Client: The target is an ArsR family transcriptional regulator from the Asgard group, and the binder is a small helical protein.
Target sequence: MKSVNWKTLPIKNTILQILVRNKGVISDQELYSYLLKEFKEMTPSDFSKNLMALEIQGIINVSRITNTKNKIELLMPIGE
Starting binder, our first baseline: SERRVLRKNLDFLKFLTRMIERSKRSSKRNISRLRDYMLEQFDYLSEEYPEERPEIERVKDEFVAVAEAALAAA

Structure prediction before any mutation:
């Protein structure tokens, strides 16, 4: 069954919506907790794949804060 | 509920369109990357919601006009 494509579409847009609400910066731990509220069946693998896709597309940057925590940054200035 | 998901995502793409239109400091590179992302999203929405395609295409056309103007100005 090929279900990931349709679930992946709203996940990427929701990631960007959360980033915009947080002024373009959020930890992956906090982002994951927000996404689980909307996508209860999302796995850590789904989350990682959607982040990677956005990073490859040049929309976000992912950098390490600690061994267990990453900073997610929107690479486009969000209007003020 | 499916129309609610469409509406939420389409409204966000409209928001991004206005953000590009208002932005005076976005680089050509950043605008181009966001445009490519948004075109991908419009294509997915048109495939997922074929009965709503006329509205989705109208919003996409407005976005393309805004994005091309922004790229020319950047």
């Amino acid at each position: 069954m090929k279900s990931v494509n349709w679930k992946t579409l709203p996940i990427k847009n929701t990631i960007l919506q959360i980033l915009v609400r947080n002024k373009g910066v959020i930890s992956d731990q906090e982002l994951y907790s927000y996404l689980l509220k909307e996508f209860k069946e999302m796995t850590p693998s789904d989350f990682s794949k959607n982040l990677m896709a956005l990073e490859i597309q040049g929309i976000i940057n992912v950098s390490r804060i600690t061994n267990t925590k990453n900073k997610i940054e929107l690479l486009m200035p969000i209007g003020e | 509920s499916e129309r609610r998901v469409l509406r939420k995502n389409l409204d966000f793409l409209k928001f991004l369109t206005r953000m590009i239109e208002r932005s005076k400091r976005s680089s050509k590179r950043n605008i181009s990357r966001l445009r490519d992302y948004m075109l991908e999203q419009f294509d997915y929405l048109s495939e997922e919601y074929p009965e709503e395609r006329p509205e989705i295409e109208r919003v996409k056309d407005e976005f393309v006009a805004v994005a091309e103007a922004a790229l020319a100005a950047a």
Every structure here is a computed model, and every effect on binding comes from a computed interface score, not an experiment.

Client: First step: does L13Y+Y44Q make the binder bind the target better?

Consultant: No, it is predicted to bind far worse, so the baseline stays. On helix 2, Y44 packs against the target's L9, while Q44 makes no steady contact. Losing that aromatic surface may be part of the cost. Y13, on helix 1, only grazes L9 and N13. Elsewhere, the binder's E40 loses its salt bridge with the target's K12.

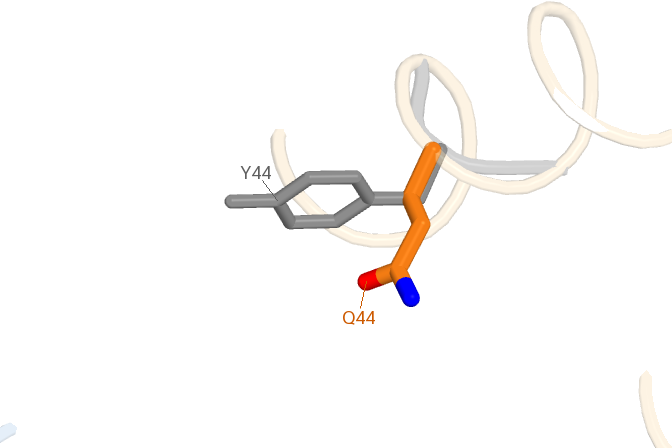
Close-up of Y44Q, with the old binder laid onto the new model, the old side chain gray and the new one orange; no target residue, which would be blue, is close enough to be drawn. Throughout, dashed lines are the polar contacts of just the one model drawn; the text follows the consensus of the predictions, so the two can differ.

Client: Next step, same baseline. If we swap in the L45K+E47V variant, does the binder hold onto the target any differently?

Consultant: Yes, it loses much of its hold in the prediction, and neither edit is kept. Both residues are on helix 2. L45 lightly touches the target's L9, and E47 has no steady contact. The model finds no reliable placement for the variant, so the new contacts can't be read. A charged lysine replacing a greasy leucine near L9 is a plausible problem, but the edits came together.

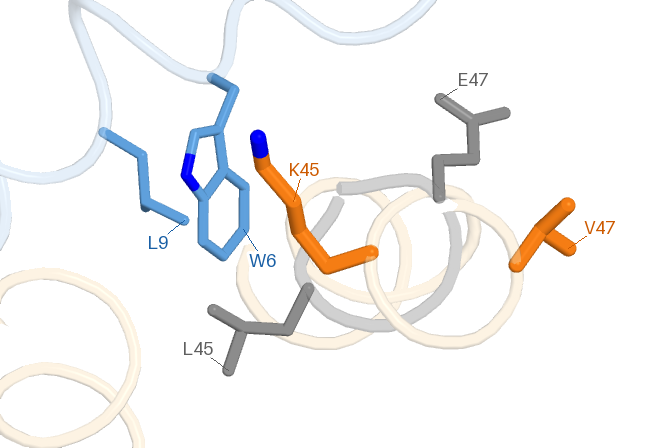
Close-up of L45K and E47V, with the target's W6 and L9.

Client: Thinking about F12T+Y37I for the binder. Worth it?

Consultant: Probably not; binding is predicted to fall a long way, and the baseline is unchanged. F12, on helix 1, packs against the target's N13, L16, Q17 and V20. Y37, on helix 2, packs on K12, L16, L54 and I59 and hydrogen-bonds to N13. Both edits remove an aromatic ring, which probably costs contact area, though the variant's own placement is too uncertain to show what remains.

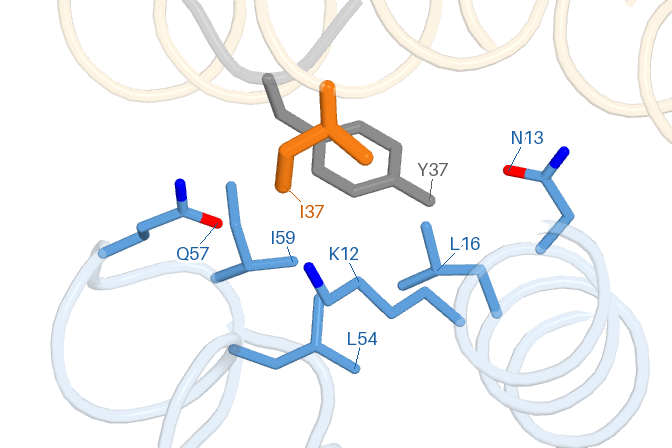
Close-up of Y37I, with the target's K12, N13, L16, L54, Q57 and I59.

Client: Would you be able to tell me whether N9R+L45E damages the interface between this binder and the target?

Consultant: Yes, binding likely suffers badly, so neither edit goes forward. N9, on helix 1, hydrogen-bonds to the target's N13, and L45 sits lightly by L9. Arginine is much larger than asparagine, and glutamate brings charge to a greasy spot; either could hurt. With no dependable model of the variant, the two can't be separated.

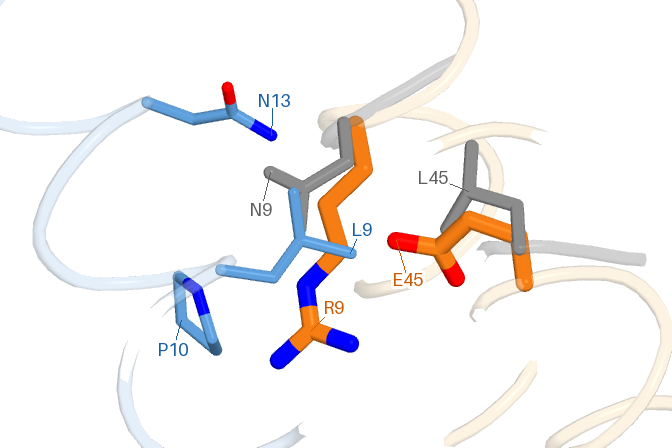
Close-up of N9R and L45E, with the target's L9, P10 and N13.

Client: Is the L13D+E48I variant going to bind the target worse?

Consultant: Yes, much worse by prediction, and the baseline stands. L13 only brushes the target's N13, and E48, on helix 2, has no steady contact. Those contacts don't explain so large a drop, and the variant has no trustworthy placement to fill the gap.

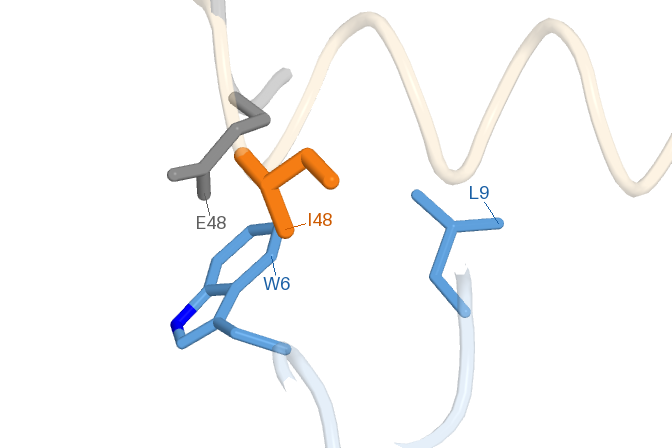
Close-up of E48I, with the variant laid onto the earlier design's model and the target's W6 and L9 shown.

Client: After L34F+Y44E, how well does this binder bind?

Consultant: Probably better than before, so both edits join the baseline. On helix 2, L34 packs on the target's M76; F34 reaches I59 as well, perhaps because the ring is larger. Residue 44 trades L9 for W6. The whole binder also shifts, bringing N9 against W6 and F12 against L9, so the gain can't be assigned to either edit.

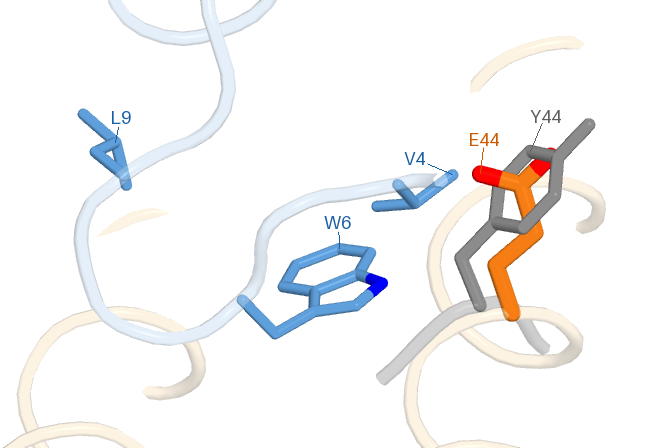
Close-up of Y44E, with the target's V4, W6 and L9.

Client: From that new baseline, does L45D+E48R make the binder bind the target better?

Consultant: No, it is predicted to bind worse, and the baseline keeps L45 and E48. After the shift, both pack on the target's W6. D45 loses steady contact, plausibly because a short, charged side chain is a poor substitute for leucine there. R48 finds new partners, packing on L9 and hydrogen-bonding to the backbone of T8, but the pair still loses overall.

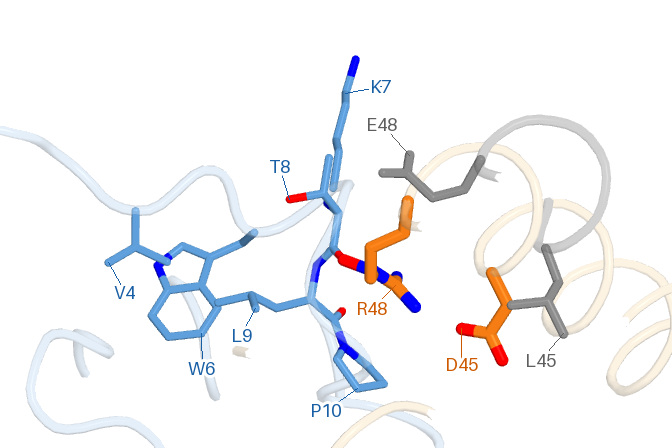
Close-up of E48R and L45D, with the target's V4, W6, K7, T8, L9 and P10.

Client: If we swap in the R25P+E40W variant, does the binder hold onto the target any differently?

Consultant: Yes, it is predicted to lose a great deal of hold; neither edit is adopted. R25, in the loop between helices 1 and 2, forms a salt bridge with the target's E80, which uncharged proline can't make. On helix 2, E40 hydrogen-bonds to Q57; W40 packs on Q57 instead. The lost polar links may matter, but the edits aren't separated.

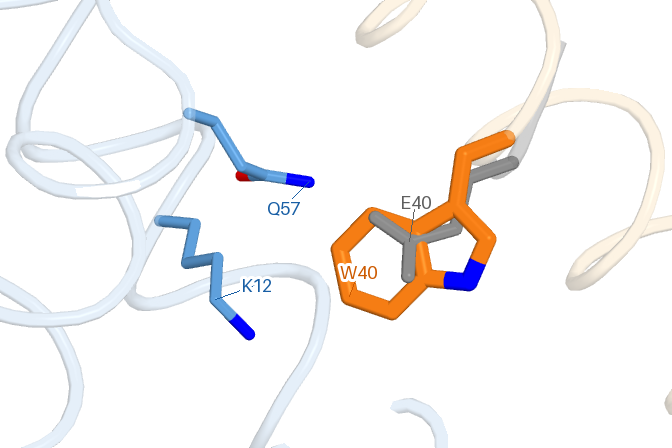
Close-up of E40W, with the target's K12 and Q57.

Client: Thinking about V5Y+K8Y for the binder, both on helix 1. Worth it?

Consultant: Probably not; a large fall in binding is predicted, and the baseline holds. V5 packs on the target's K7, while K8 lightly touches L9 and E38. Two bulky rings may crowd this stretch, but that is a guess, since the variant can't be placed with confidence.

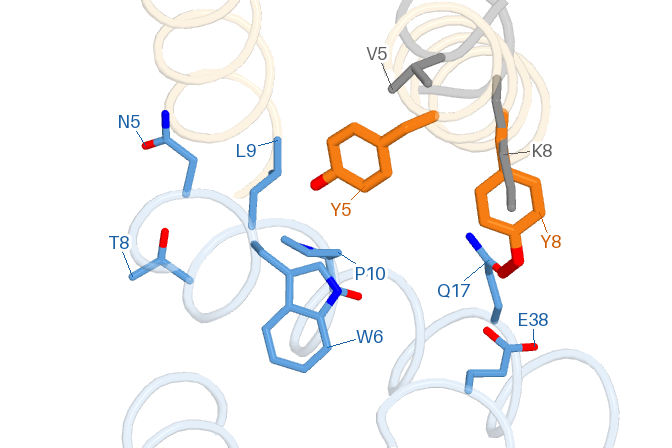
Close-up of V5Y and K8Y, with the target's N5, W6, T8, L9, P10, Q17 and E38.

Client: Would you be able to tell me whether K8R+S23N+N30T damages the interface between this binder and the target?

Consultant: No, it likely benefits binding, and all three edits enter the baseline. R8 forms a salt bridge with the target's E38, where K8 only touched it; opposite charges suit each other. N23, in the loop, still packs on M76. T30, on helix 2, gives up a hydrogen bond to the backbone of L75. The R8 link is the likeliest help, though it was never tested alone.

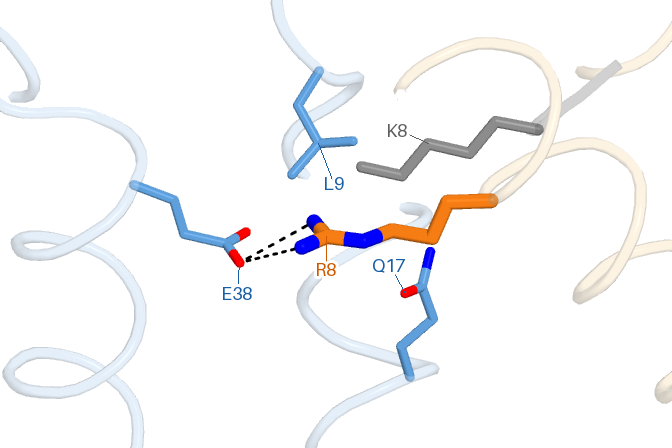
Close-up of K8R, with the target's L9, Q17 and E38.

Client: Is the V5A+F15L variant, again on helix 1, going to bind the target worse?

Consultant: No, better by prediction, and both edits are carried forward. V5 packs on the target's T8 and L9 in this baseline, whereas the smaller A5 packs on K7. L15 keeps the greasy contact with V20 that F15 had. Nearby, R8 gains a hydrogen bond to T8, and N9 one to the backbone of W6. Less bulk at 5 may allow this, but the edits came as a pair.

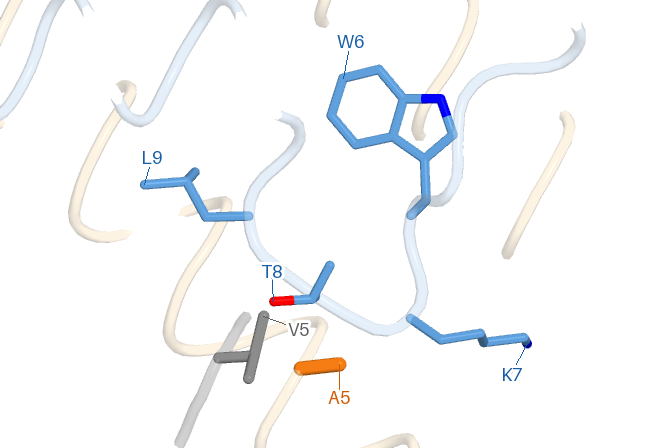
Close-up of V5A, with the target's W6, K7, T8 and L9.

Client: After Y37F+E57Q+V59A, how well does this binder bind?

Consultant: Probably far less well than before, so the baseline is untouched. F37 keeps its packing on the target's K12, L16, L54 and I59 but loses the hydrogen bond to N13, having no hydroxyl. That is a reasonable suspect, since E57 and V59, on helix 3, have no steady target contact before or after. Salt bridging from E2 to K7 also disappears.

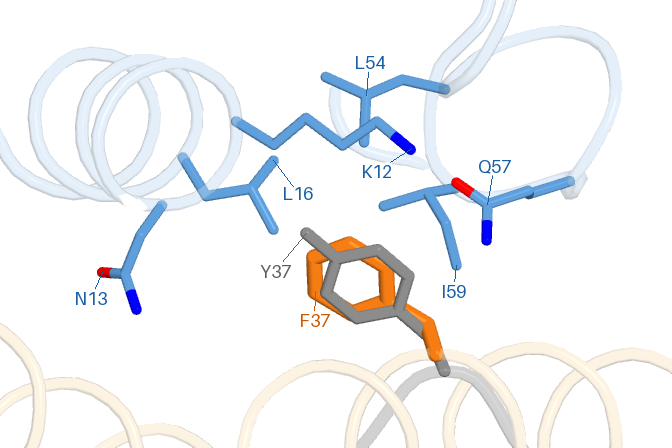
Close-up of Y37F, with the target's K12, N13, L16, L54, Q57 and I59.

Client: Does L15K+E40Y+Q41N make the binder bind the target better?

Consultant: No, it is predicted to bind far worse, and none of the three is kept. K15 scarcely meets the target's V20, where L15 packs; a charge fits poorly beside a greasy residue. Y40 loses the hydrogen bond to Q57. N41 still bonds to N13 but, being shorter than Q41, no longer packs on W6. Any of these could contribute.

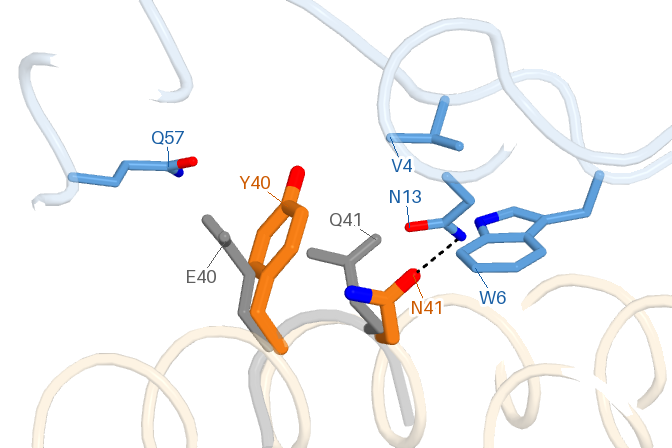
Close-up of Q41N and E40Y, with the target's V4, W6, N13 and Q57.

Client: If we swap in the E2N+Y37H+E48I variant, does the binder hold onto the target any differently?

Consultant: Yes, a large loss of hold is predicted, and the baseline remains. E2 and E48 each form a salt bridge with the target's K7, and both uncharged replacements lose it. I48 still packs on W6 and adds L9. H37 keeps I59 and bonds to Q57, but loses N13, L16 and L54. Missing charge pairs and a smaller ring may both count.

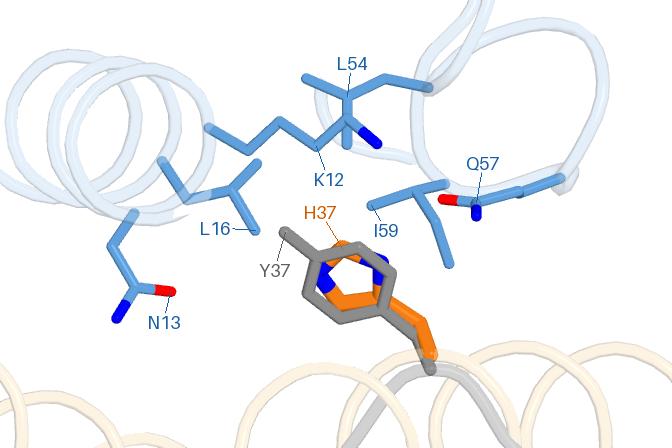
Close-up of Y37H, with the target's K12, N13, L16, L54, Q57 and I59.

Client: Thinking about Y37V+E40P+Y49G for the binder. Worth it?

Consultant: Probably not; binding is predicted to drop sharply, and all three original residues stay. Y37 packs on the target's L16, L54, Q57 and I59 and bonds to N13, E40 bonds to Q57, and Y49, in a loop, bonds to the backbone of W6. Proline within a helix is also a likely disruption. The variant has no reliable placement, so the blame can't be divided.

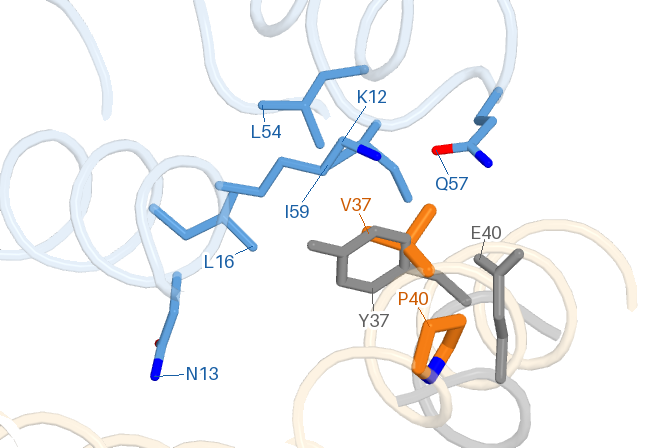
Close-up of Y37V and E40P, with the target's K12, N13, L16, L54, Q57 and I59.

Client: Would you be able to tell me whether M19F+S26Y+L45V damages the interface between this binder and the target?

Consultant: Yes, binding likely suffers greatly, and the baseline is retained. M19, on helix 1, packs on the target's L74, M76 and I78; S26, in the loop, grazes M76 and P77; L45 packs on W6. The two added rings may be too bulky, but the model gives no firm placement to check that against.

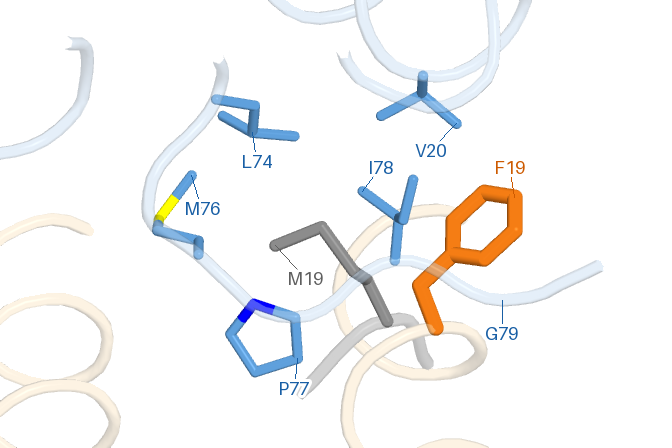
Close-up of M19F, with the target's V20, L74, M76, P77, I78 and G79.

Client: Is the R8E+L45V variant going to bind the target worse?

Consultant: Yes, worse by prediction, so R8 and L45 stay. R8 pairs with the target's E38, bonds to T8 and packs on L9; E8 has no steady contact, as expected when acid faces acid. V45 also loses W6, perhaps because it is smaller than leucine. Both changes could contribute.

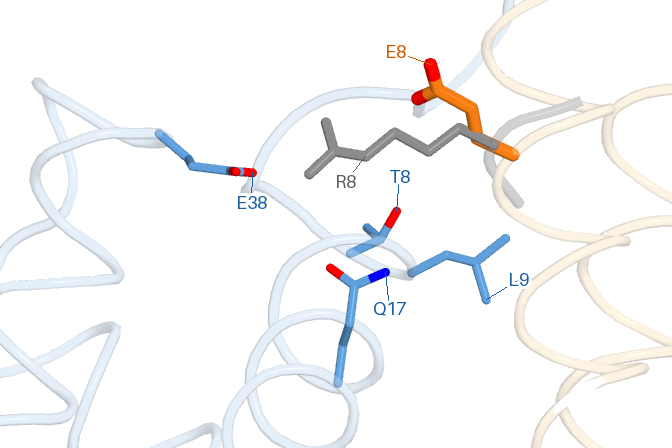
Close-up of R8E, with the target's T8, L9, Q17 and E38.

Client: So which design is the overall best?

Consultant: The baseline that stands after this last step, carrying V5A, K8R, F15L, S23N, N30T, L34F and Y44E. It is predicted to bind far better than the starting binder.
Best design: SERRALRRNLDFLKLLTRMIERNKRSSKRTISRFRDYMLEQFDELSEEYPEERPEIERVKDEFVAVAEAALAAA

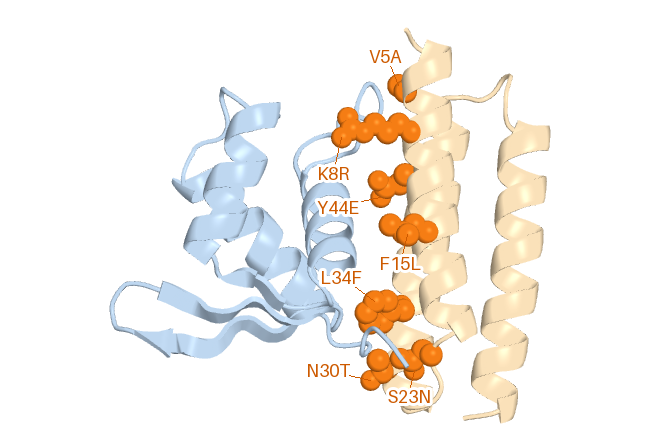
The whole final complex, with the target pale blue, the binder pale orange, and the side chains that differ from the start as orange spheres.

Client: What does this target want from a binder, then?

Consultant: The predictions favor a tyrosine at 37, with a ring for the target's L16, L54 and I59 and a hydroxyl for N13. Phenylalanine, histidine, isoleucine and valine all came with large losses, though always alongside other edits.

Around the target's W6 and K7, they favor leucine at 45 and glutamates at 2, 44 and 48. Avoid charge or a shorter side chain at 45; K, E, D and V all appeared in losing combinations. Position 8 favors arginine, to meet E38, over glutamate or tyrosine. Position 5 seems to favor something small, and N9 and Q41 look worth keeping for their polar contacts.

Toward V20 and M76, greasy side chains suit best: leucine at 15, methionine at 19, phenylalanine at 34. Avoid lysine at 15. F12 also appears valuable, and E40 is best left to bond with Q57, since W, Y and P there all accompanied large losses. Most of these edits were tested in company, so treat each preference as a lead, not a proven rule.